Engineer: A lone tryptophan sits among the strand residues of this site. What protein is it in?

Analyst: A PHD-type domain-containing protein from butterflies (Papilionoidea). All the structures and binding effects we discuss are inferred by computation, not observed.

Engineer: The target sequence is: MVKCINCPKHINKKNPGLQCSKCGKWLHASCASISIDQLTALSATEAVDWKCKACVGSQKPKRLSYIIPDPDEDDGKTSEAEGSITAASGRTMDNKMLQLVLQQLRTEIRNIIREELQQALKFYSDKIDEYSVKINNYETNVKTLEKQCIDLKNNLKILILNVVY

The starting nanobody is: QVQLQESGGGLVQAGGSLRLSCAASGRSIRTLRLGWYRQAPGKERELVATITSGGGTNYADSVRGRFTIARDNAKNTVYLQMNSLNPEDTAVYYCNAEPDHPRIMLDLQYWGQGTQVTVSS

Predicted starting complex, target first:
Amino acid sequence: MVKCINCPKHINKKNPGLQCSKCGKWLHASCASISIDQLTALSATEAVDWKCKACVGSQKPKRLSYIIPDPDEDDGKTSEAEGSITAASGRTMDNKMLQLVLQQLRTEIRNIIREELQQALKFYSDKIDEYSVKINNYETNVKTLEKQCIDLKNNLKILILNVVY
Amino acid sequence: QVQLQESGGGLVQAGGSLRLSCAASGRSIRTLRLGWYRQAPGKERELVATITSGGGTNYADSVRGRFTIARDNAKNTVYLQMNSLNPEDTAVYYCNAEPDHPRIMLDLQYWGQGTQVTVSS
């Protein structure tokens, strides 16, 4: 039995929800403004990194917010790598050279993954910026139309007064 | 969209064995809880076995020790090995899948079309 942080109802299969990866608190999908389709997509991901609004607010707002390993993070841990490769018929590398090759390969793979993820996130961030501009233009158009409606309404009042007289 | 397709059913003599397969498409089974259910004529559908995304298994008492559920995430397939079959195991067997994620609570189930298993005496 799990309680939603935002409302008095419990989270269960009839009232779906998810857990913040940072604080561990649970919210209904509806309370977190997450659609059932989005929740379904998140459930297909092995490593969900969803954060509630309070936990996101502790970080710089971002259009590229994502989980990417820090490239500086591996320097202390790679000296003890255990993925040694053994050639049973003969030795072409010693253990120290194998560790250096593995460390370099790990770094290159990490950089490739980071670049591809950043390119995809940049593409969607650019789309969000494009839609934000369109939304702002629509808001401006709505305000203009509202002003025109008010002006027409006032002109009608004037016309009605002139006819009565 | 997850689609489940069962196979491996058929006619078998009492005491025999069958292996059912359920191939999933549209989503990896790595994040799914998978299960086998069966429905005999005139009876309600009943749970036979389940396997969690972490590999934990659960069996109905009537099949414990005789049936084994297993998953192969690389082939996106779940299996039910049925041994020591008796006529009471005769039913349509259904594959089932649902999300099994520790941080998400969501009522969503996928069902296959079923495969007939008939055990003759």
């Amino acid at each position: 039995m799990v309680k939603c942080i935002n409302c008095p109802k419990h989270i269960n299969k009839k009232n779906p929800g998810l857990q913040c990866s940072k604080c561990g608190k649970w919210l209904h999908a509806s309370c977190a403004s997450i659609s059932i389709d989005q929740l379904t997509a998140l459930s297909a991901t092995e490593a969900v990194d969803w954060k509630c609004k309070a936990c996101v607010g502790s970080q710089k707002p971002k259009r590229l917010s994502y989980i990417i390993p820090d490239p500086d993070e591996d320097d202390g841990k790679t000296s003890e790598a255990e993925g040694s490769i053994t050639a049973a018929s003969g030795r072409t590398m010693d253990n120290k050279m194998l560790q250096l090759v593995l460390q370099q390969l790990r770094t290159e793979i990490r950089n490739i993954i980071r670049e591809e993820l950043q390119q995809a996130l940049k593409f969607y961030s650019d789309k969000i910026d494009e839609y934000s501009v369109k939304i702002n233009n629509y808001e401006t158009n709505v305000k203009t139309l509202e002003k025109q409606c008010i002006d027409l309404k006032n002109n009608l009042k004037i016309l009605i007064l002139n006819v009565v007289y | 969209q997850v689609q489940l397709q069962e196979s491996g059913g058929g006619l078998v003599q009492a005491g025999g064995s069958l292996r059912l397969s359920c191939a999933a498409s549209g989503r990896s089974i790595r994040t799914l809880r998978l299960g086998w259910y069966r429905q005999a004529p005139g009876k309600e559908r009943e749970l036979v076995a389940t396997i969690t995304s972490g590999g934990g298994t659960n069996y109905a008492d009537s099949v414990r020790g005789r049936f084994t559920i297993a998953r192969d995430n690389a082939k996106n397939t779940v299996y039910l090995q049925m041994n020591s079959l008796n006529p009471e195991d005769t039913a349509v067997y259904y594959c089932n899948a649902e999300p099994d994620h520790p941080r998400i609570m969501l009522d969503l189930q996928y069902w296959g079309q079923g495969t007939q298993v008939t055990v003759s005496s």

Numbering runs sequentially along each chain, without an antibody scheme. What does His101→Tyr do in the binder's CDR3 loop?

Analyst: His101 hydrogen-bonds to the backbone of target Thr45 and rests against target Val48. The substitution is predicted to be very harmful. No reliable pose emerges, perhaps because the larger ring does not fit.

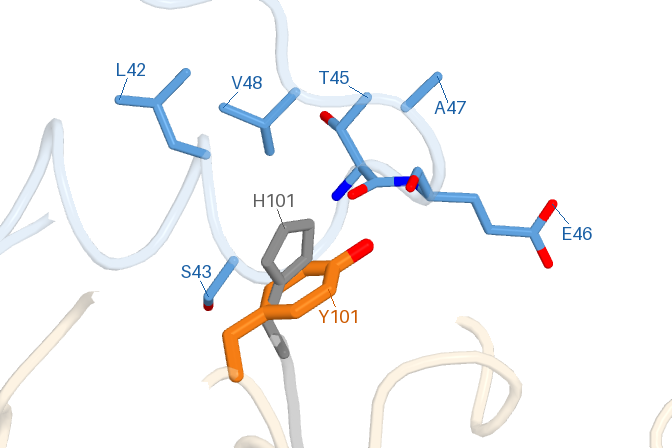
His101→Tyr is overlaid on the earlier pose, with the old side chain gray, the new one orange, and target residues including Thr45 and Val48 blue. Only one of the repeated predictions is pictured each time, with dashes for its possible hydrogen bonds; the discussion ignores those that don't recur across predictions.

Engineer: What about Arg30→Gly/Ile104→Glu?

Analyst: Arg30, in CDR1, touches target Glu46, while Ile104, in CDR3, lies against the target helix at Leu39, Leu42 and Ser43. Predicted affinity decreases sharply, with no dependable pose. Burying a charge beside leucines is probably costly, though losing the arginine may also matter.

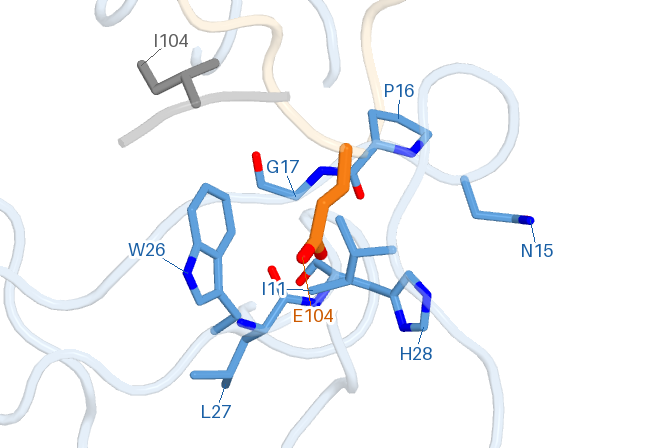
Ile104→Glu is overlaid on the earlier pose, with target Ile11, Gly17 and Trp26.

Engineer: And His101→Asn/Met105→Ile?

Analyst: His101 contacts target Thr45 and Val48. Met105 touches target Ile11 and Asn12 and pairs backbones with Gly17. This variant is a better predicted binder and becomes the running best. Ile105 keeps those contacts and adds target Val2 and Trp26, our tryptophan, while Asn101 only grazes the surface. Binder Arg33 also loses its close approach to the like-charged target Lys13. Fuller hydrophobic packing may explain the gain, but neither substitution is isolated.

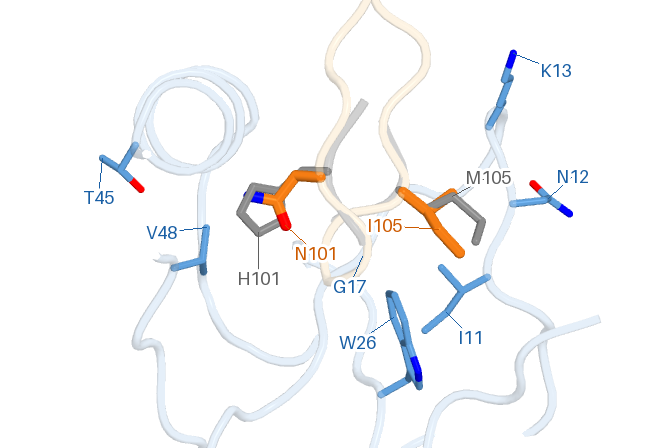
His101→Asn/Met105→Ile appears with target Ile11, Trp26, Thr45 and Val48.

Engineer: From there, how does Thr31→Arg/Leu106→Phe/Tyr110→Arg fare?

Analyst: Thr31, in CDR1, bonds to the backbone of target Ala44 and touches Glu46. In CDR3, Leu106 meets target Leu39 and Thr40, and Tyr110 brushes Thr40. Predicted binding is much weaker. Without a credible pose, crowding by the bulkier residues at 31 and 106 is only a guess.

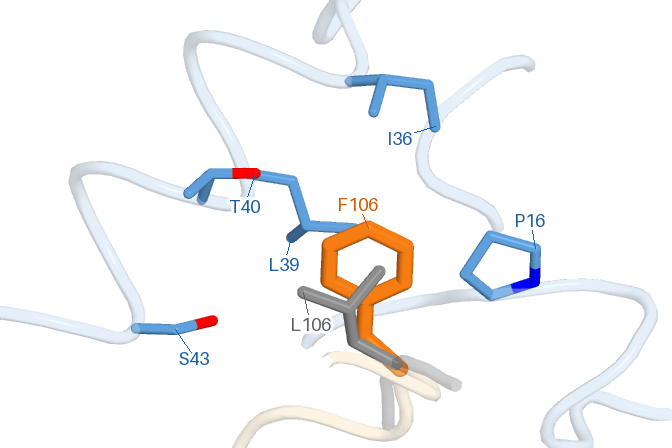
Leu106→Phe is shown with target Ile36, Leu39 and Thr40.

Engineer: What of Thr31→Asn alone?

Analyst: Thr31 sits against target Ala44 and Glu46, and replacing it gives a poorer predicted binder. Asparagine bonds to the backbones of target Ala44 and Thr45 but loses the packing against Ala44. The extra hydrogen bond apparently does not repay that loss.

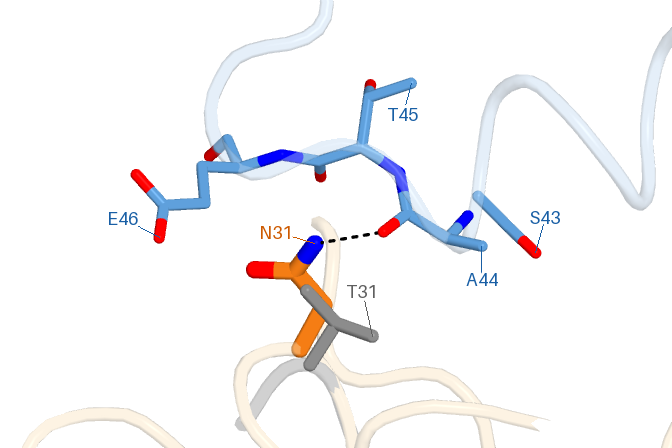
Thr31→Asn is shown beside target Ala44, Thr45 and Glu46.

Engineer: And Pro99→Leu/Arg103→Gln/Leu106→Met, all in CDR3?

Analyst: Pro99 touches target Ser43, and Leu106 target Leu39 and Thr40. Arg103 pairs backbones with target Gln19 and lies against it and Ser21. Predicted affinity increases, so all three join the running best. Leu99 and Met106 keep the same partners. Gln103 retains the backbone pairing and now packs against target Val48, bonding to its backbone. That link may help, though the credit cannot be divided.

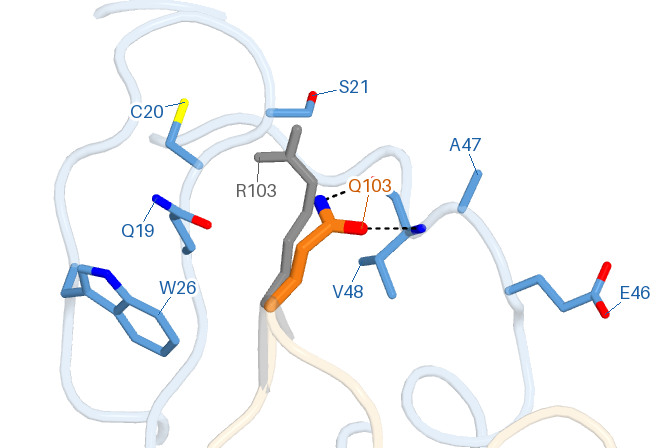
Arg103→Gln appears with target Gln19, Ser21 and Val48.

Engineer: What happens with Leu99→Arg?

Analyst: Leu99 rests on target Ser43. The substitution is predicted to be strongly harmful. Arginine still reaches that serine, but the pose moves: binder Thr31 loses its packing against target Ala44, and binder Asn101 its bond to Ser43. The long, charged side chain seems to unseat its neighbours.

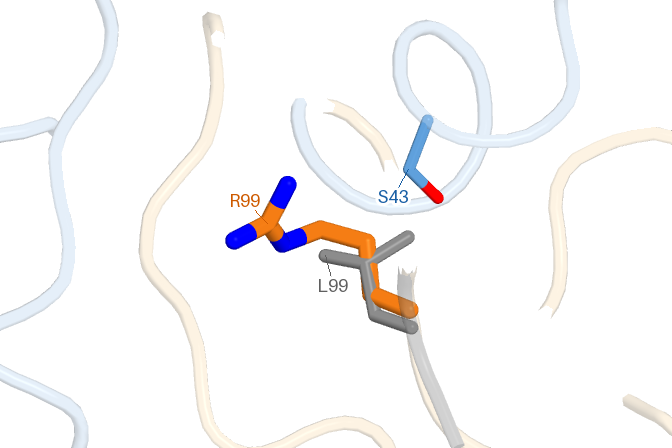
Leu99→Arg is shown beside target Ser43.

Engineer: How about Arg27→Lys/Gln103→Ile?

Analyst: Arg27, in CDR1, bonds to both backbone and side chain of target Ser43 and touches Ala44. Gln103 bonds to target Gln19 and Val48. This is a far poorer predicted binder. Lys27 keeps only the Ala44 contact, Ile103 packs but loses the bond to Val48, and binder Asn101 loses its bonds to target Ser43 and Thr45. The depleted hydrogen-bond network is the likely cause.

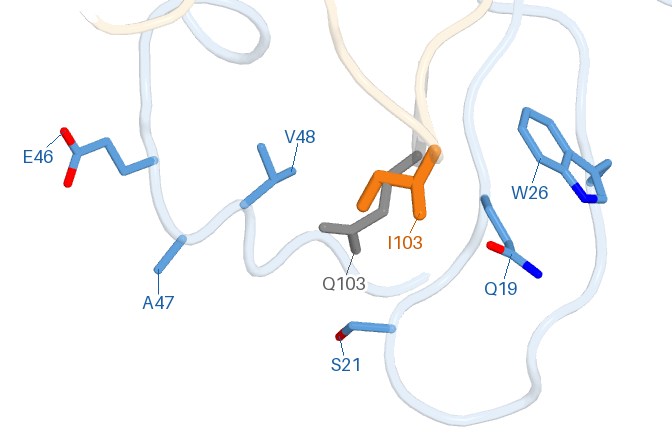
Gln103→Ile appears with target Gln19, Trp26 and Val48.

Engineer: What does the reversion Asn101→His do?

Analyst: In the running best, Asn101 bonds to the backbones of target Ser43 and Thr45. Predicted binding is stronger with histidine, which is carried forward. It keeps the Thr45 bond and packs against target Ser43 and Val48, while binder Leu108 gains contact with target Thr40. Histidine seems to fill this space better than asparagine, without tyrosine's bulk.

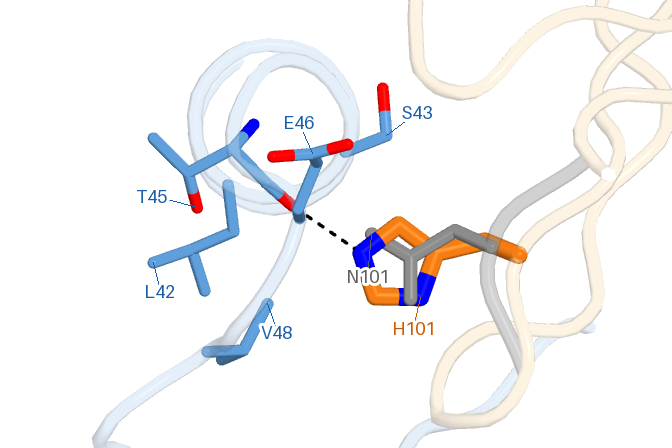
Asn101→His is shown among target Ser43, Thr45 and Val48.

Engineer: And Arg30→Glu/Asp107→Thr?

Analyst: Arg30 lies against target Glu46, and Asp107, in CDR3, against target Lys13. Predicted affinity decreases greatly. Glu30 puts a negative charge near Glu46, Thr107 bonds to the backbone of Lys13, and binder Leu108 leaves target Thr40. Giving up two pairings of opposite charge probably outweighs some new packing by binder Ile104 and Ile105.

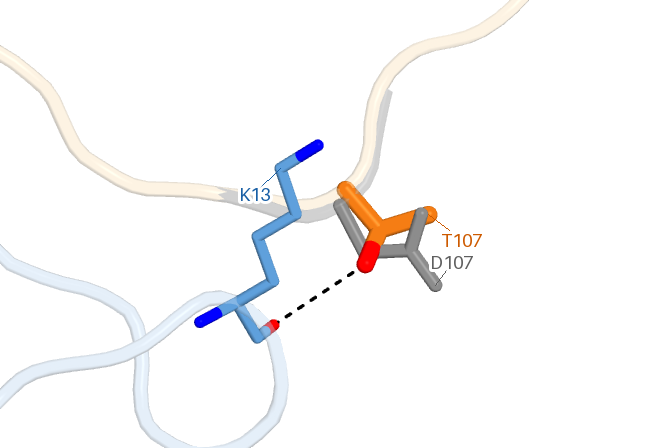
Asp107→Thr is shown beside target Lys13.

Engineer: What about Pro102→Leu/Ile104→Leu/Ile105→Phe?

Analyst: Pro102 skims target Gln19 and Trp26, Ile104 meets the target helix, and Ile105 sits among target Val2, Ile11, Asn12 and Trp26. The combination is predicted to be very harmful and yields no trustworthy pose. Phenylalanine may be too large, or losing proline may loosen the loop.

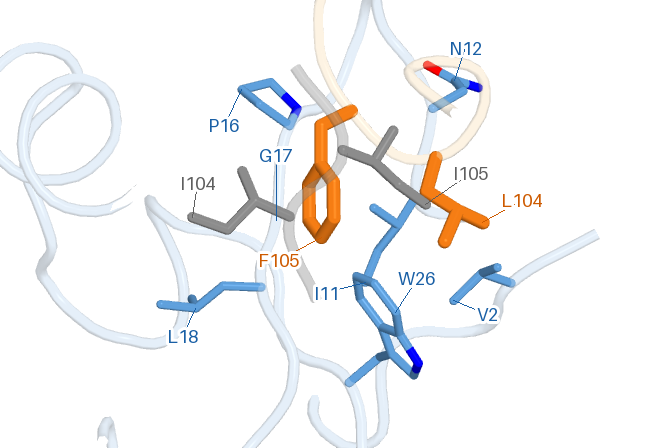
Ile104→Leu/Ile105→Phe is overlaid on the earlier pose, with target Val2, Ile11 and Trp26.

Engineer: And Gln103→Asp?

Analyst: Gln103 bridges target Gln19 and Val48. Predicted binding is far weaker, and the pose is uncertain. Aspartate is shorter and charged, and its side chain cannot donate a hydrogen bond, so it plausibly fails to maintain the bridge.

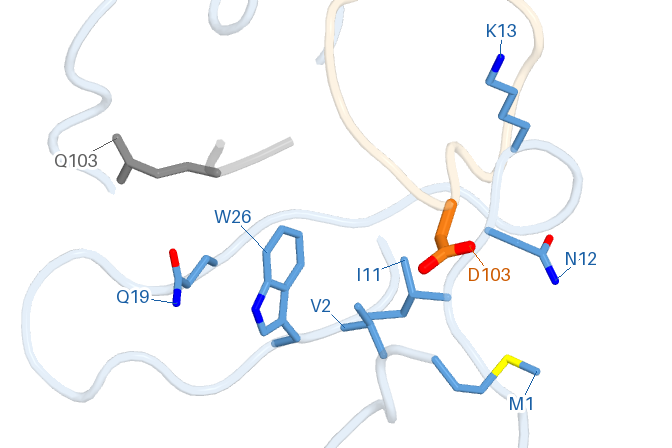
Gln103→Asp is overlaid on the earlier pose, with target Lys13, Gln19 and Trp26.

Engineer: How does Leu99→Ser compare?

Analyst: Leu99 leans on target Ser43. The variant is a poorer predicted binder. Serine makes no lasting contact, although binder His101 gains a bond to the backbone of target Glu46. Together with the arginine result, this suggests that a medium-sized, nonpolar side chain suits the position.

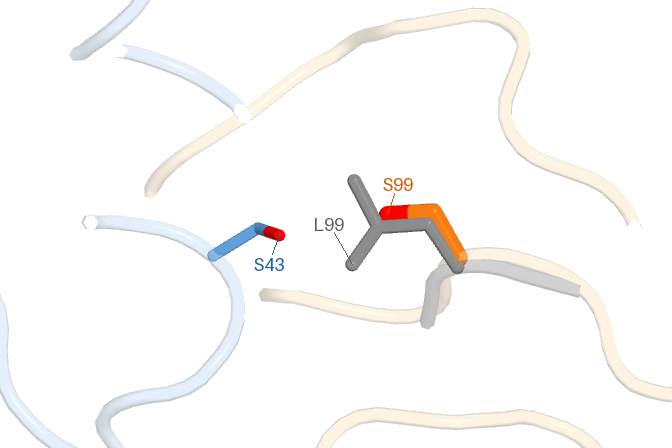
Leu99→Ser appears with target Ser43.

Engineer: What does Arg27→Phe do?

Analyst: Arg27 hydrogen-bonds to target Ser43 and touches Ala44. Predicted affinity decreases. Phenylalanine finds no stable partner, probably because its ring has no donors to replace those of arginine.

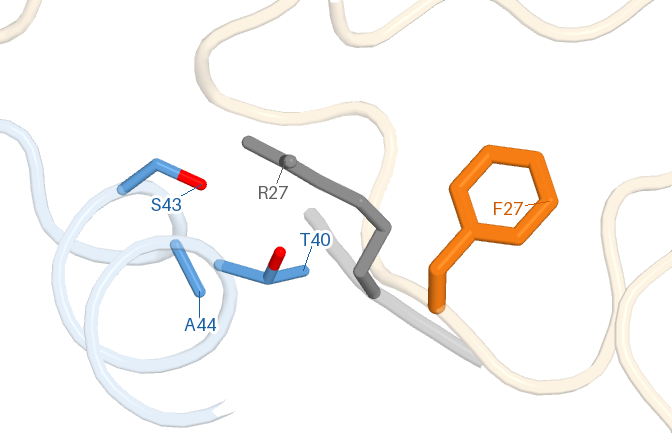
Arg27→Phe is shown with target Thr40, Ser43 and Ala44.

Engineer: And Arg27→Tyr/Ile104→Leu?

Analyst: Arg27 holds target Ser43 and Ala44, while Ile104 covers target Leu39, Leu42 and Ser43. Predicted binding is weaker. Yet Tyr27 bonds to both of arginine's partners, and Leu104 keeps the helix contacts and adds target Val48. Binder Leu108 does lose target Thr40, but the contacts do not clearly explain the result.

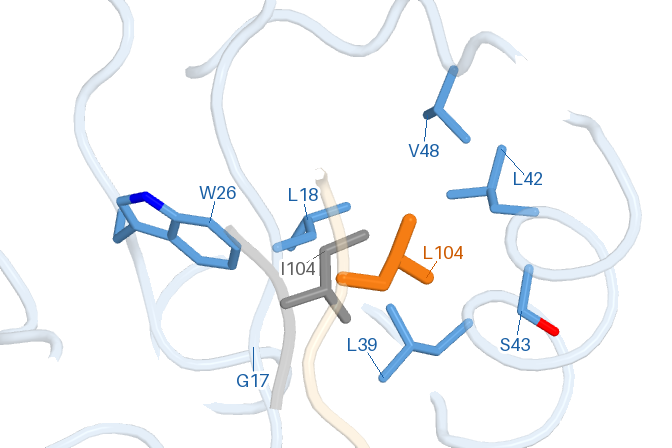
Ile104→Leu appears among target Leu39, Leu42, Ser43 and Val48.

Engineer: What of Thr31→Gly/Pro102→Ser?

Analyst: Thr31 now bonds to the backbone of target Ser43 and touches Glu46, while Pro102 only brushes target Gln19 and Trp26. The pair is predicted to be harmful. Gly31 loses the bond and most of the contact, and Ser102 stays peripheral. Greater loop flexibility may add to the cost.

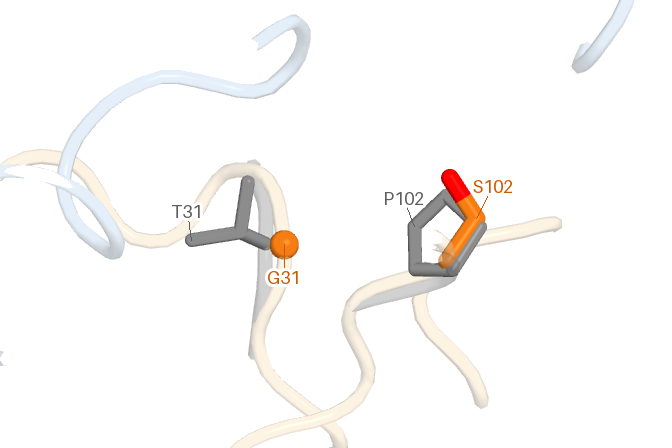
Thr31→Gly/Pro102→Ser is shown with the old binder overlaid on the new pose and no target residue near enough to draw.

Engineer: And Ile104→Glu by itself?

Analyst: Ile104 nestles against target Leu39, Leu42 and Ser43. Predicted affinity decreases steeply, and no convincing pose remains. With the substitution isolated, it is reasonable to infer that this hydrophobic patch tolerates a carboxylate poorly.

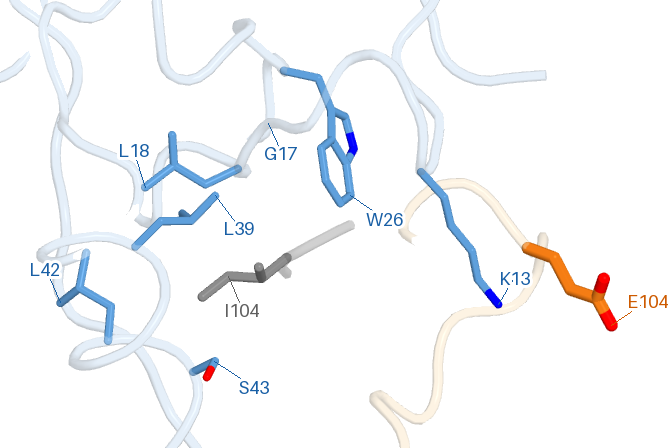
Ile104→Glu is overlaid on the earlier pose, with target Leu39, Leu42 and Ser43.

Engineer: How about Thr31→Ser/Gln103→Asn/Ile105→Met?

Analyst: Thr31 contacts target Ser43 and Glu46, Gln103 target Gln19 and Val48, and Ile105 the patch around target Trp26. Predicted binding is weaker. Ser31 loses Glu46, Asn103 gains a bond to Gln19 but loses Val48, and Met105 loses target Val2 and Trp26. These conservative substitutions each shed packing, which probably adds up.

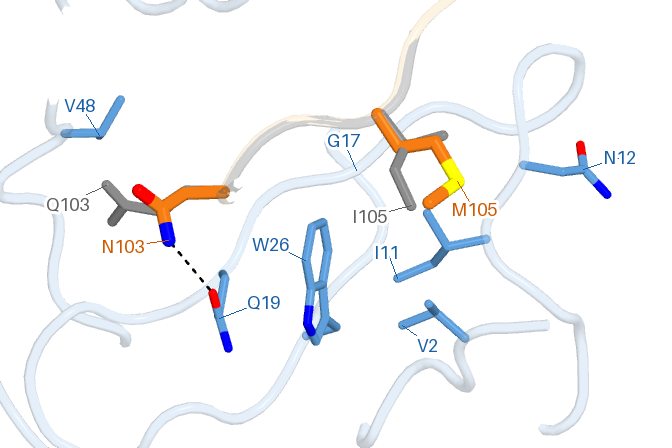
Gln103→Asn/Ile105→Met appears with target Val2, Gln19, Trp26 and Val48.

Engineer: Which design is best overall?

Analyst: The one carrying Pro99→Leu/Arg103→Gln/Met105→Ile/Leu106→Met, with His101 restored. It is a far better predicted binder than the start, and its interface is modelled with confidence.

Its sequence is: QVQLQESGGGLVQAGGSLRLSCAASGRSIRTLRLGWYRQAPGKERELVATITSGGGTNYADSVRGRFTIARDNAKNTVYLQMNSLNPEDTAVYYCNAELDHPQIIMDLQYWGQGTQVTVSS

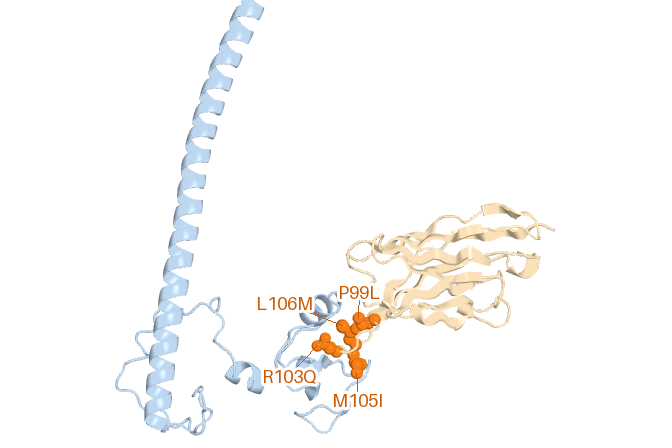
The final complex shows the target in pale blue and the binder in pale orange, with side chains that differ from the start as orange spheres.

Engineer: So what does this target want from a binder?

Analyst: The predictions favor a CDR3 that pairs its backbone with target Gly17 and Gln19 and fills the hydrophobic patches nearby. That means binder Ile104 against target Leu39 and Leu42, and binder Ile105 against target Val2, Ile11 and Trp26. Near target Val48, they favor side chains that both pack and hydrogen-bond, as binder His101 and Gln103 do. Nonpolar binder residues Leu99, Met106 and Leu108 line the helix.

Around that core, the favored design keeps binder Arg27 and Thr31 bonded to target Ser43. It also matches charges, with binder Arg30 beside target Glu46, and binder Glu98 and Asp107 beside target Lys13. The predictions argue against acidic residues at binder positions 103 and 104, arginine or serine at 99, tyrosine at 101 and phenylalanine at 27, and against trading close packing for an extra hydrogen bond.